The starting design is a 120-residue nanobody modelled against an archaeal AtuA-like ferredoxin-fold domain-containing protein.

Target: MDNISIKLSELVHGRSGDKGDKINIALICHKRQWLPLLESVITPELLAKWFKGWSEGPFEVFPVCGVGAVNCLIHNVLQGGGTVSKRIDAQGKAVGQVLLGVEIAIDSKLAKRVGFDPSLL

Starting nanobody: QVQLQESGGGLVQAGGSLRLSCAASGSNLMIQLVDWDRQAPGKQRELVATIKMFGKTKYADSVKGRFTISRDNAKNTVYLQMNSLKPEDTAVYYCNAYILGQRVGPADYWGQGTQVTVSS

Structure prediction before any mutation:
């Protein structure tokens, strides 16, 4: 079992927004054929871990095959207090930009299958 | 590696105030959840206050109305403002932060603790 650690930005461009008590994060593969690799990593379980301090859920992932993206939806982020802040970190970046620096583990066999070459990073 | 640095403890007279700080080192961090705990000699560690990403807070009954937890995301820092301090507040105060950060998935981090001593 060969997992390789990469930065999320090696697979995707990220955009995020909020609407009411929800946050939407779109992760858009640089190459559409990488979508199965992205789907293998971005799951509701991963989102629950990543956003534990944002909400109790639910966390949803919706593939958008025609674009090569996943849409992530984090529900109930206000939990009866506060407002969604656009400043997520010290540099004032939106969540879609902060996530691009997070490292993820990918399966090297699946990466080869979809044509993702981590040696070119 | 992410590190938490607590500061602001010390000796204060009853009725006085202190502000504790918990600063996370690094860039590209999301500080998801911060708890302040305290432990007095011979007692169990207790949760004092919690703040979530978007500002929801929770306080122990013993400190409600006297302590206020807040966060400054521009500085990667969480504060505990402690007013109307009592000798019973004497303890080592610890911050515990759940952080999604560089090179690692989300994890809990702990500070070394800062001593607060309230004299009568």
């Amino acid at each position: 079992m060969d997992n390789i650690s990469i930065k999320l930005s090696e697979l995707v461009h990220g955009r995020s927004g909020d609407k009411g008590d929800k946050i939407n994060i779109a992760l858009i593969c640089h190459k559409r054929q990488w979508l199965p690799l992205l789907e293998s990593v971005i799951t509701p379980e991963l989102l629950a871990k990543w956003f534990k301090g944002w909400s109790e859920g639910p966390f949803e992932v919706f593939p958008v095959c025609g674009v090569g993206a996943v849409n992530c939806l984090i529900h109930n982020v206000l939990q009866g207090g506060g407002t969604v802040s656009k400043r997520i970190d010290a540099q004032g970046k939106a969540v879609g930009q902060v996530l691009l620096g997070v490292e993820i583990a990918i399966d090297s066999k699946l990466a080869k299958r979809v044509g993702f070459d981590p040696s070119l990073l | 590696q992410v590190q938490l640095q607590e500061s602001g403890g010390g000796l204060v007279q009853a009725g006085g105030s202190l502000r504790l700080s918990c600063a996370a080192s690094g860039s590209n961090l999301m500080i998801q959840l911060v708890d302040w705990d305290r432990q007095a000699p011979g007692k169990q560690r207790e949760l004092v206050a919690t703040i979530k990403m978007f500002g929801k807070t929770k306080y122990a009954d013993s400190v409600k109305g006297r302590f206020t937890i807040s966060r400054d995301n521009a500085k990667n820092t969480v504060y505990l403002q402690m007013n109307s301090l009592k000798p019973e507040d004497t303890a080592v105060y610890y911050c515990n932060a759940y952080i999604l950060g560089q090179r690692v998935g989300p994890a809990d981090y702990w500070g070394q603790g800062t001593q607060v001593t309230v004299s009568s």

The complexes are models, and every binding outcome is a prediction drawn from them. Numbering runs sequentially along each chain, without an antibody scheme. Mutations are always in the binder, and each variant is compared with its parent sequence, the best design so far.

The binder's CDR1 lies against the target's helical Val95 and Val98. CDR2 sets Phe54 among the target's Ile23, Trp54, Val77 and Ile88, and pairs Lys52 with the target's Glu56. CDR3 covers the helix carrying the target's Lys49 and Trp50.

## Variant 1

F54Y with Y98T is likely a setback. The binder's Phe54 fills a largely hydrophobic site, while its Tyr98 hydrogen-bonds to the backbone of target Lys49 and packs against target Lys52. An added hydroxyl may suit the first site poorly, and threonine may be too short for the second. The variant has no reliable pose to distinguish these possibilities.

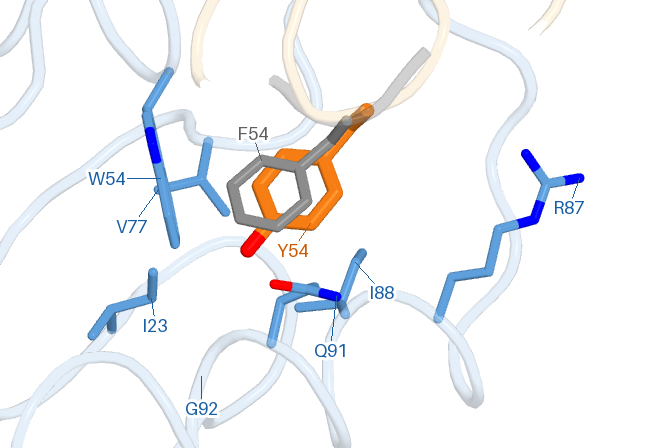
F54Y near target Ile23, Trp54, Val77 and Ile88, with the old side chain gray, the new one orange and target residues blue. In every panel, a dashed line is a polar contact in that particular model; only those that persist from model to model count as bonds in the text.

## Variant 2

The predicted consequence of M53L and F54H is weakened binding. In the parent, binder Met53 makes a backbone hydrogen bond with target Gly53 and rests on target Trp54 and Ile88. Leucine branches and histidine adds polarity, either of which could disturb this greasy patch. The new placement is uncertain.

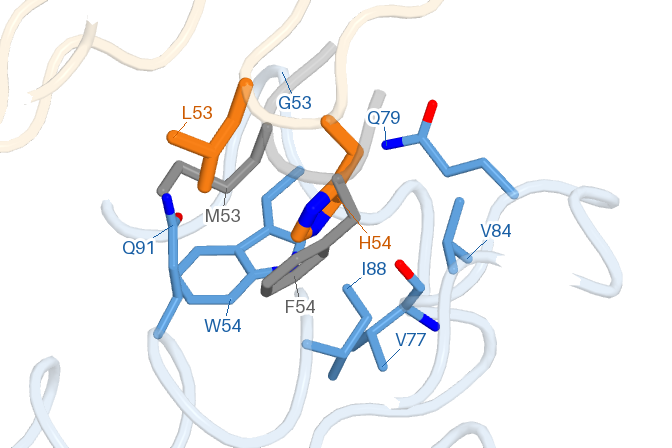
M53L and F54H near target Gly53, Trp54, Val77 and Ile88.

## Variant 3

The F54Y, L100D variant is thought to be far less able to bind the target, and does not dock convincingly. Besides repeating the tyrosine, it puts a carboxylate where binder Leu100 meets target Trp50 and Val102, plausibly a costly place to bury charge.

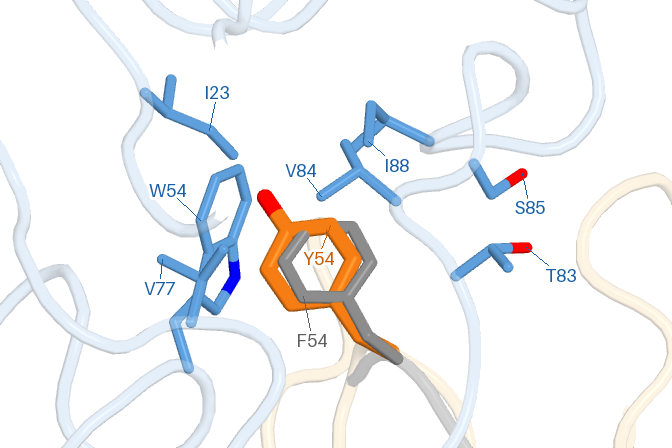
F54Y, with the variant laid onto the earlier design's pose, near target Ile23, Trp54, Val77 and Ile88.

## Variant 4

Given F54I, the variant is expected to fall short of the parent sequence in binding. This mutation alone leaves the pose unresolved. Isoleucine is still hydrophobic, so the site beside target Trp54 probably also needs phenylalanine's size and flat shape.

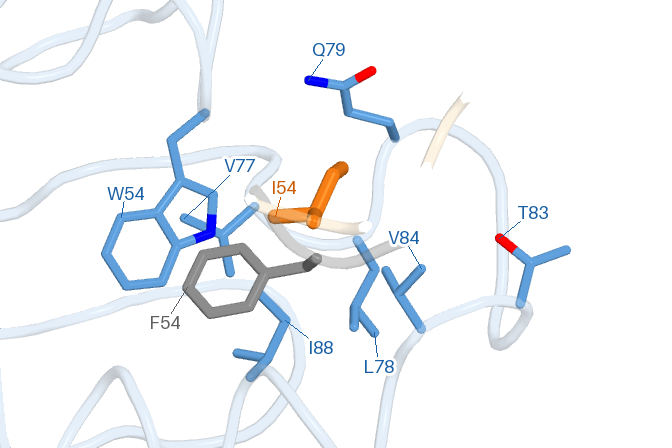
F54I near target Trp54, Val77, Val84 and Ile88.

## Variant 5

Together, S27G, K52T and Y98F are likely a major setback. The binder's Ser27 only grazes target Gln91, but threonine cannot replace the salt bridge to target Glu56, and phenylalanine lacks the hydroxyl that presumably reaches target Lys49. No dependable complex emerges.

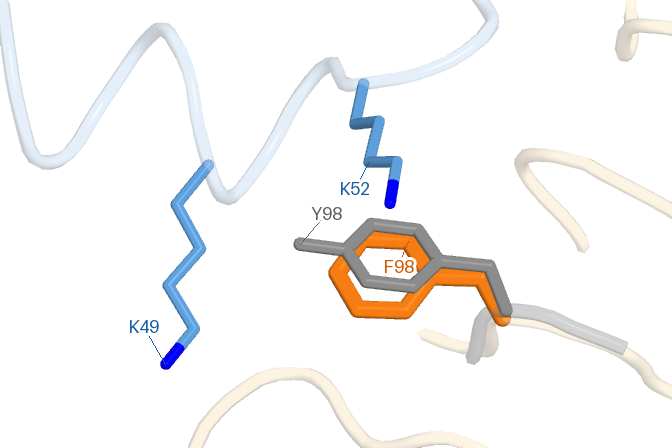
Y98F beside target Lys49 and Lys52.

## Variant 6

For Y98Q, the modelled consequence is weaker binding, with no settled pose. Glutamine can donate a hydrogen bond, but it may lack the reach and rigidity that let tyrosine meet the target's Lys49 backbone while lying against its Lys52.

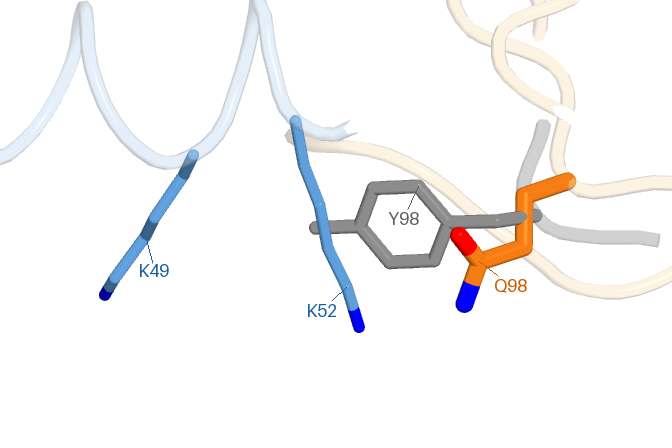
Y98Q beside target Lys49 and Lys52.

## Variant 7

Y98D and L100F are thought to leave the binder much less able to bind. Aspartate is short and normally cannot donate to a backbone carbonyl, while phenylalanine may crowd target Trp50 and Val102. The model cannot place the variant well enough to check either idea.

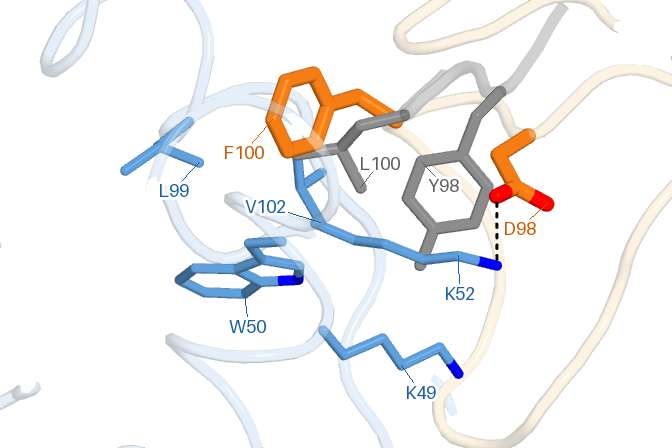
Y98D and L100F near target Lys49, Trp50, Lys52 and Val102.

## Variant 8

With F54V and Y98F, binding is expected to fall far below the parent's, and the pose is doubtful. Valine probably underfills the site beside target Trp54, while the other mutation again removes a hydrogen-bond donor.

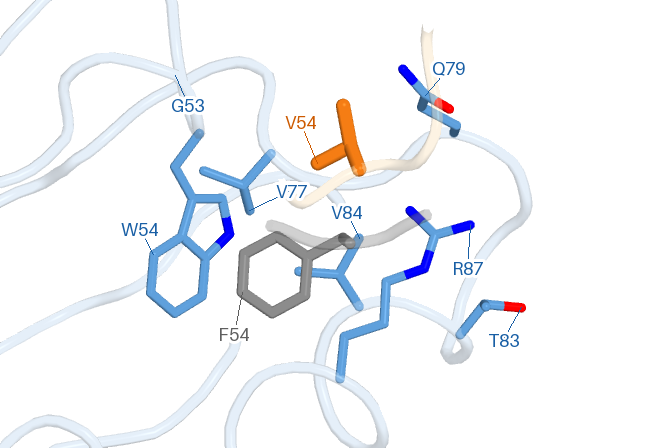
F54V near target Trp54, Val77 and Val84.

## Variant 9

M53V with P106M is likely a large step backward. Valine shortens the side chain resting on target Ile88, and methionine replaces a rigid proline that sits against target Lys49 and Trp50. Packing or loop shape could suffer, though no trustworthy pose shows which.

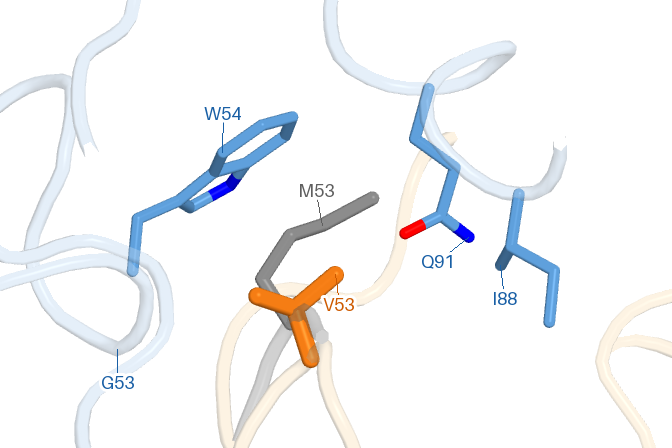
M53V near target Gly53, Trp54, Ile88 and Gln91.

## Variant 10

The predicted consequence of M30I and Q102E is greatly strengthened binding. Binder Ile30 keeps methionine's contacts with target Val95 and Val98 but trades Ile88 for Trp54; its compact, branched shape may fit this hydrophobic surface better. Position 102 has no steady contact before or after, though its share of the gain cannot be separated.

The pose also shifts. Binder Gln32 now packs against target Trp54 instead of hydrogen-bonding to it, and bonds to the target's Lys52 backbone. Binder Met53 gains target Gln91, and Leu100 leaves target Val102. This becomes the parent sequence.

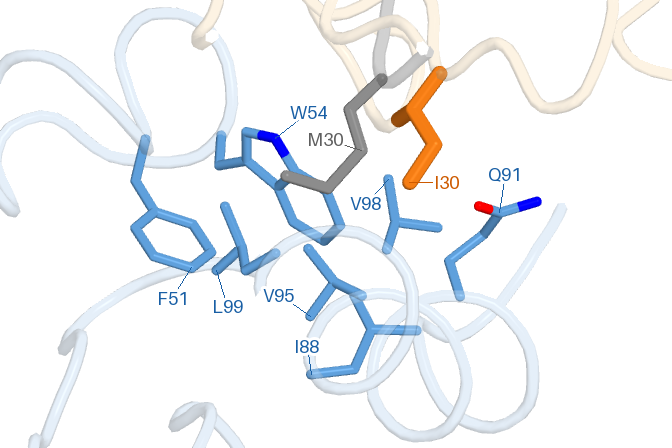
M30I near target Trp54, Ile88, Val95 and Val98.

## Variant 11

The L29F, Q32N, L33K variant is thought to be better able to bind. Binder Asn32 keeps the hydrogen bonds to the target's Trp50 and Lys52 backbone and restores the one to Trp54, suggesting that the shorter amide fits well. Binder Lys33 packs against target Gly53, which leucine only brushed, while Phe29, like its predecessor, has no steady contact. In CDR3, Leu100 moves from target Val98 toward Trp50, and Pro106 settles on target Lys49. All three mutations carry forward, with the credit undivided.

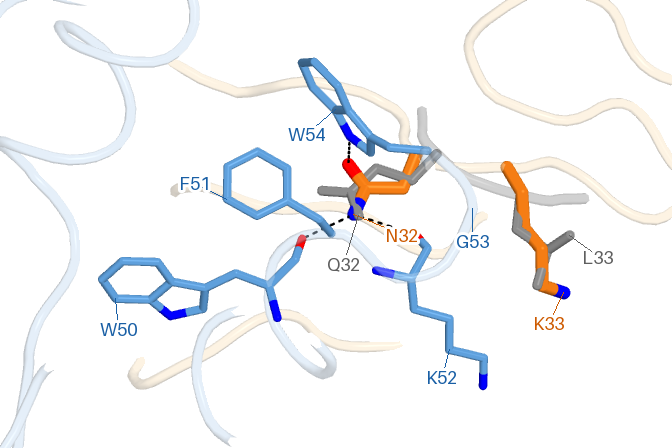
Q32N and L33K near target Trp50, Lys52, Gly53 and Trp54.

## Variant 12

Given F29Y, K52T and Y98W, the variant is expected to fall well short of its parent. Binder Trp98 retains the hydrogen bond to the target's Lys49 backbone, and Tyr29 merely brushes target Val98. Binder Thr52, however, loses the salt bridge to target Glu56 and most of the contact with Gly53. That is a plausible cause, although Leu100 also slips off target Leu99.

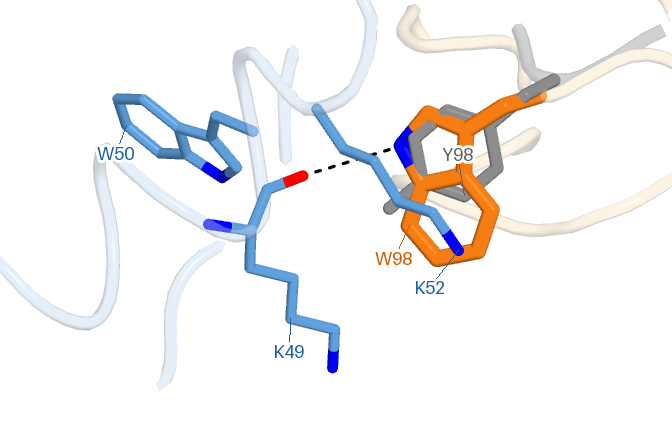
Y98W beside target Lys49, Trp50 and Lys52.

## Variant 13

N32R with Y98F is likely a severe setback, leaving no credible pose. Arginine is probably too long for the spot where binder Asn32 bonds to target Trp50, Lys52 and Trp54, and the tyrosine hydroxyl goes too.

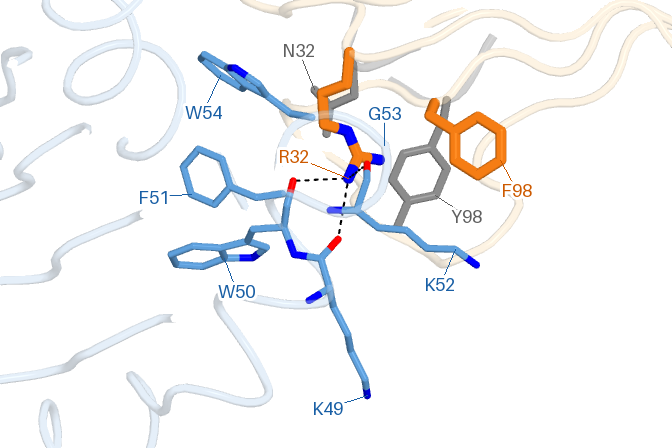
N32R and Y98F near target Lys49, Trp50, Lys52 and Trp54.

## Variant 14

The computed consequence of N32L, G55R and P106Y is much weaker binding. Leucine cannot make asparagine's side-chain hydrogen bonds, arginine adds bulk and like charge near target Arg87, and tyrosine may crowd target Lys49 and Trp50. The resulting arrangement is uncertain.

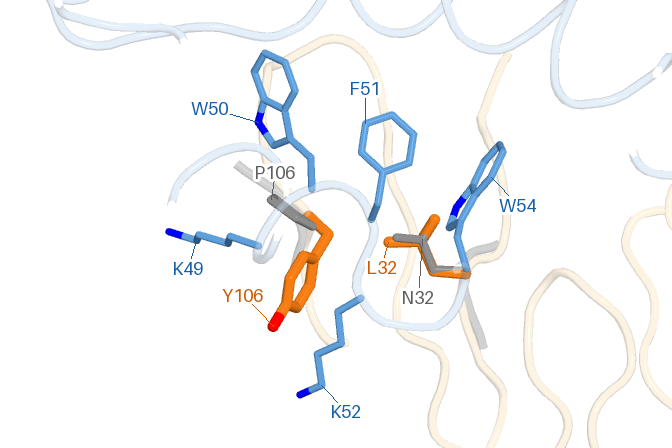
N32L and P106Y, with the variant laid onto the earlier design's pose, near target Lys49, Trp50 and Trp54.

## Variant 15

N32T, Y98F and L100M are thought to leave the binder far less able to bind, and it finds no clear pose. Methionine preserves the hydrophobic character facing target Trp50 and Leu99, but the other mutations remove an amide and a hydroxyl that probably secure the target's backbone.

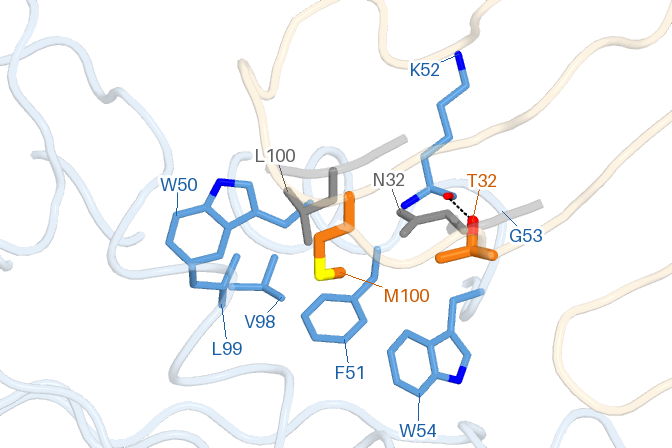
N32T and L100M near target Trp50, Lys52, Trp54 and Leu99.

## Variant 16

With G101S, the variant is expected to surpass the parent sequence in binding. Serine, like glycine, only skims target Val98 and Val102, so the changes lie elsewhere. Binder Arg103 gains a backbone hydrogen bond with target Gly101, binder Glu102 packs against that same glycine, and binder Ile30 reaches target Ala94. Serine may restrict CDR3 to a better-fitting shape. This becomes the parent.

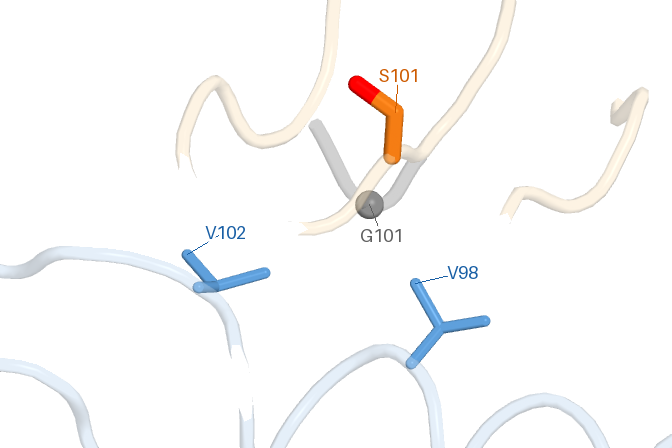
G101S beside target Val98 and Val102.

## Variant 17

F29V, K56R and G105F together are likely a substantial setback. In the parent, binder Phe29 and Gly105 lightly touch target Val98 and Val102 respectively, and Lys56 rests on target Gln79. Those modest contacts do not explain the result, and the pose is unreliable, though replacing glycine could strain CDR3.

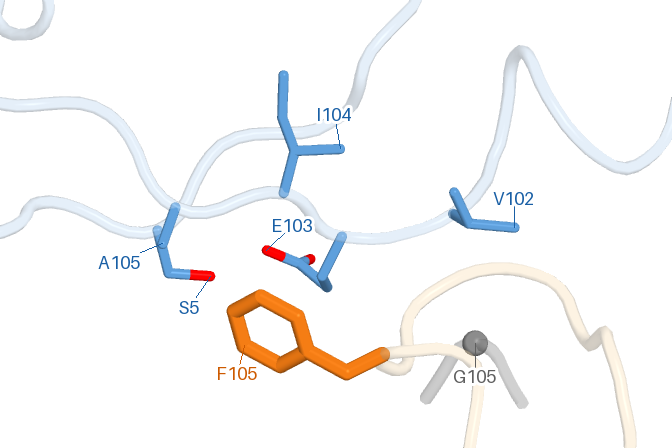
G105F near target Val102, Glu103 and Ile104.

## Variant 18

The predicted consequence of N32G, M53L and F54I is sharply weakened binding, without a convincing complex. Glycine removes the hydrogen-bonding amide, and the CDR2 mutations reshape the packing. All three positions contact target Trp54 in the parent, so their effects may compound.

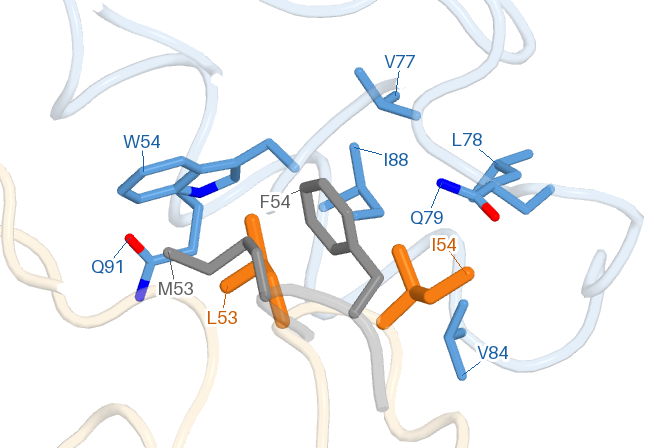
M53L and F54I near target Trp54, Val77, Ile88 and Gln91.

## What the target wants

The best design is variant 16, carrying L29F, M30I, Q32N, L33K, G101S and Q102E. It has a confidently modelled interface and is predicted to bind far better than the start.

Final nanobody: QVQLQESGGGLVQAGGSLRLSCAASGSNFIINKVDWDRQAPGKQRELVATIKMFGKTKYADSVKGRFTISRDNAKNTVYLQMNSLKPEDTAVYYCNAYILSERVGPADYWGQGTQVTVSS

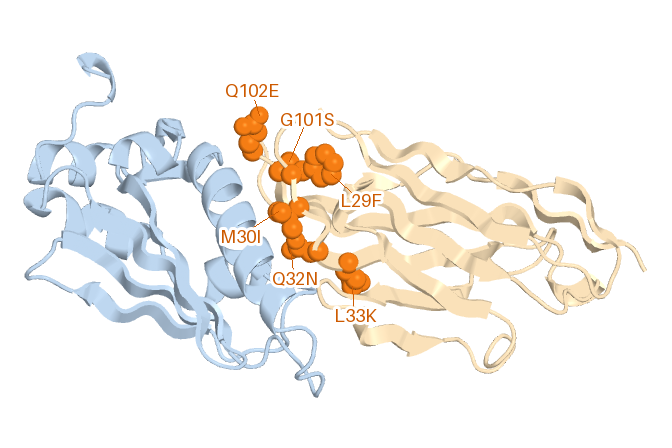
The final complex, with the target pale blue, the binder pale orange and side chains that differ from the start as orange spheres.

The predictions favor a binder that surrounds the target's Trp54. Binder Ile30, Met53 and Phe54 supply hydrophobic packing there, with Ile30 extending to target Val95 and Val98, and Phe54 to target Ile23, Val77 and Ile88. A short amide at binder position 32 meets both that tryptophan and the nearby backbone.

Around this core, the models favor binder Lys52 for the salt bridge to target Glu56, Tyr98 as an aromatic donor to the target's Lys49 backbone, and Leu100 and Pro106 against target Trp50. Serine at binder position 101 appears to help CDR3 bring its backbone alongside target Gly101 and Glu103.

The clearest changes to avoid are isoleucine for binder Phe54 and glutamine for Tyr98, each predicted to weaken binding alone, and every other replacement tried at those positions also comes in a losing variant. Removing the salt bridge, giving up the amide at position 32, or altering binder Met53, Leu100 or Pro106 also looks unfavorable, though that evidence comes only from combined mutations.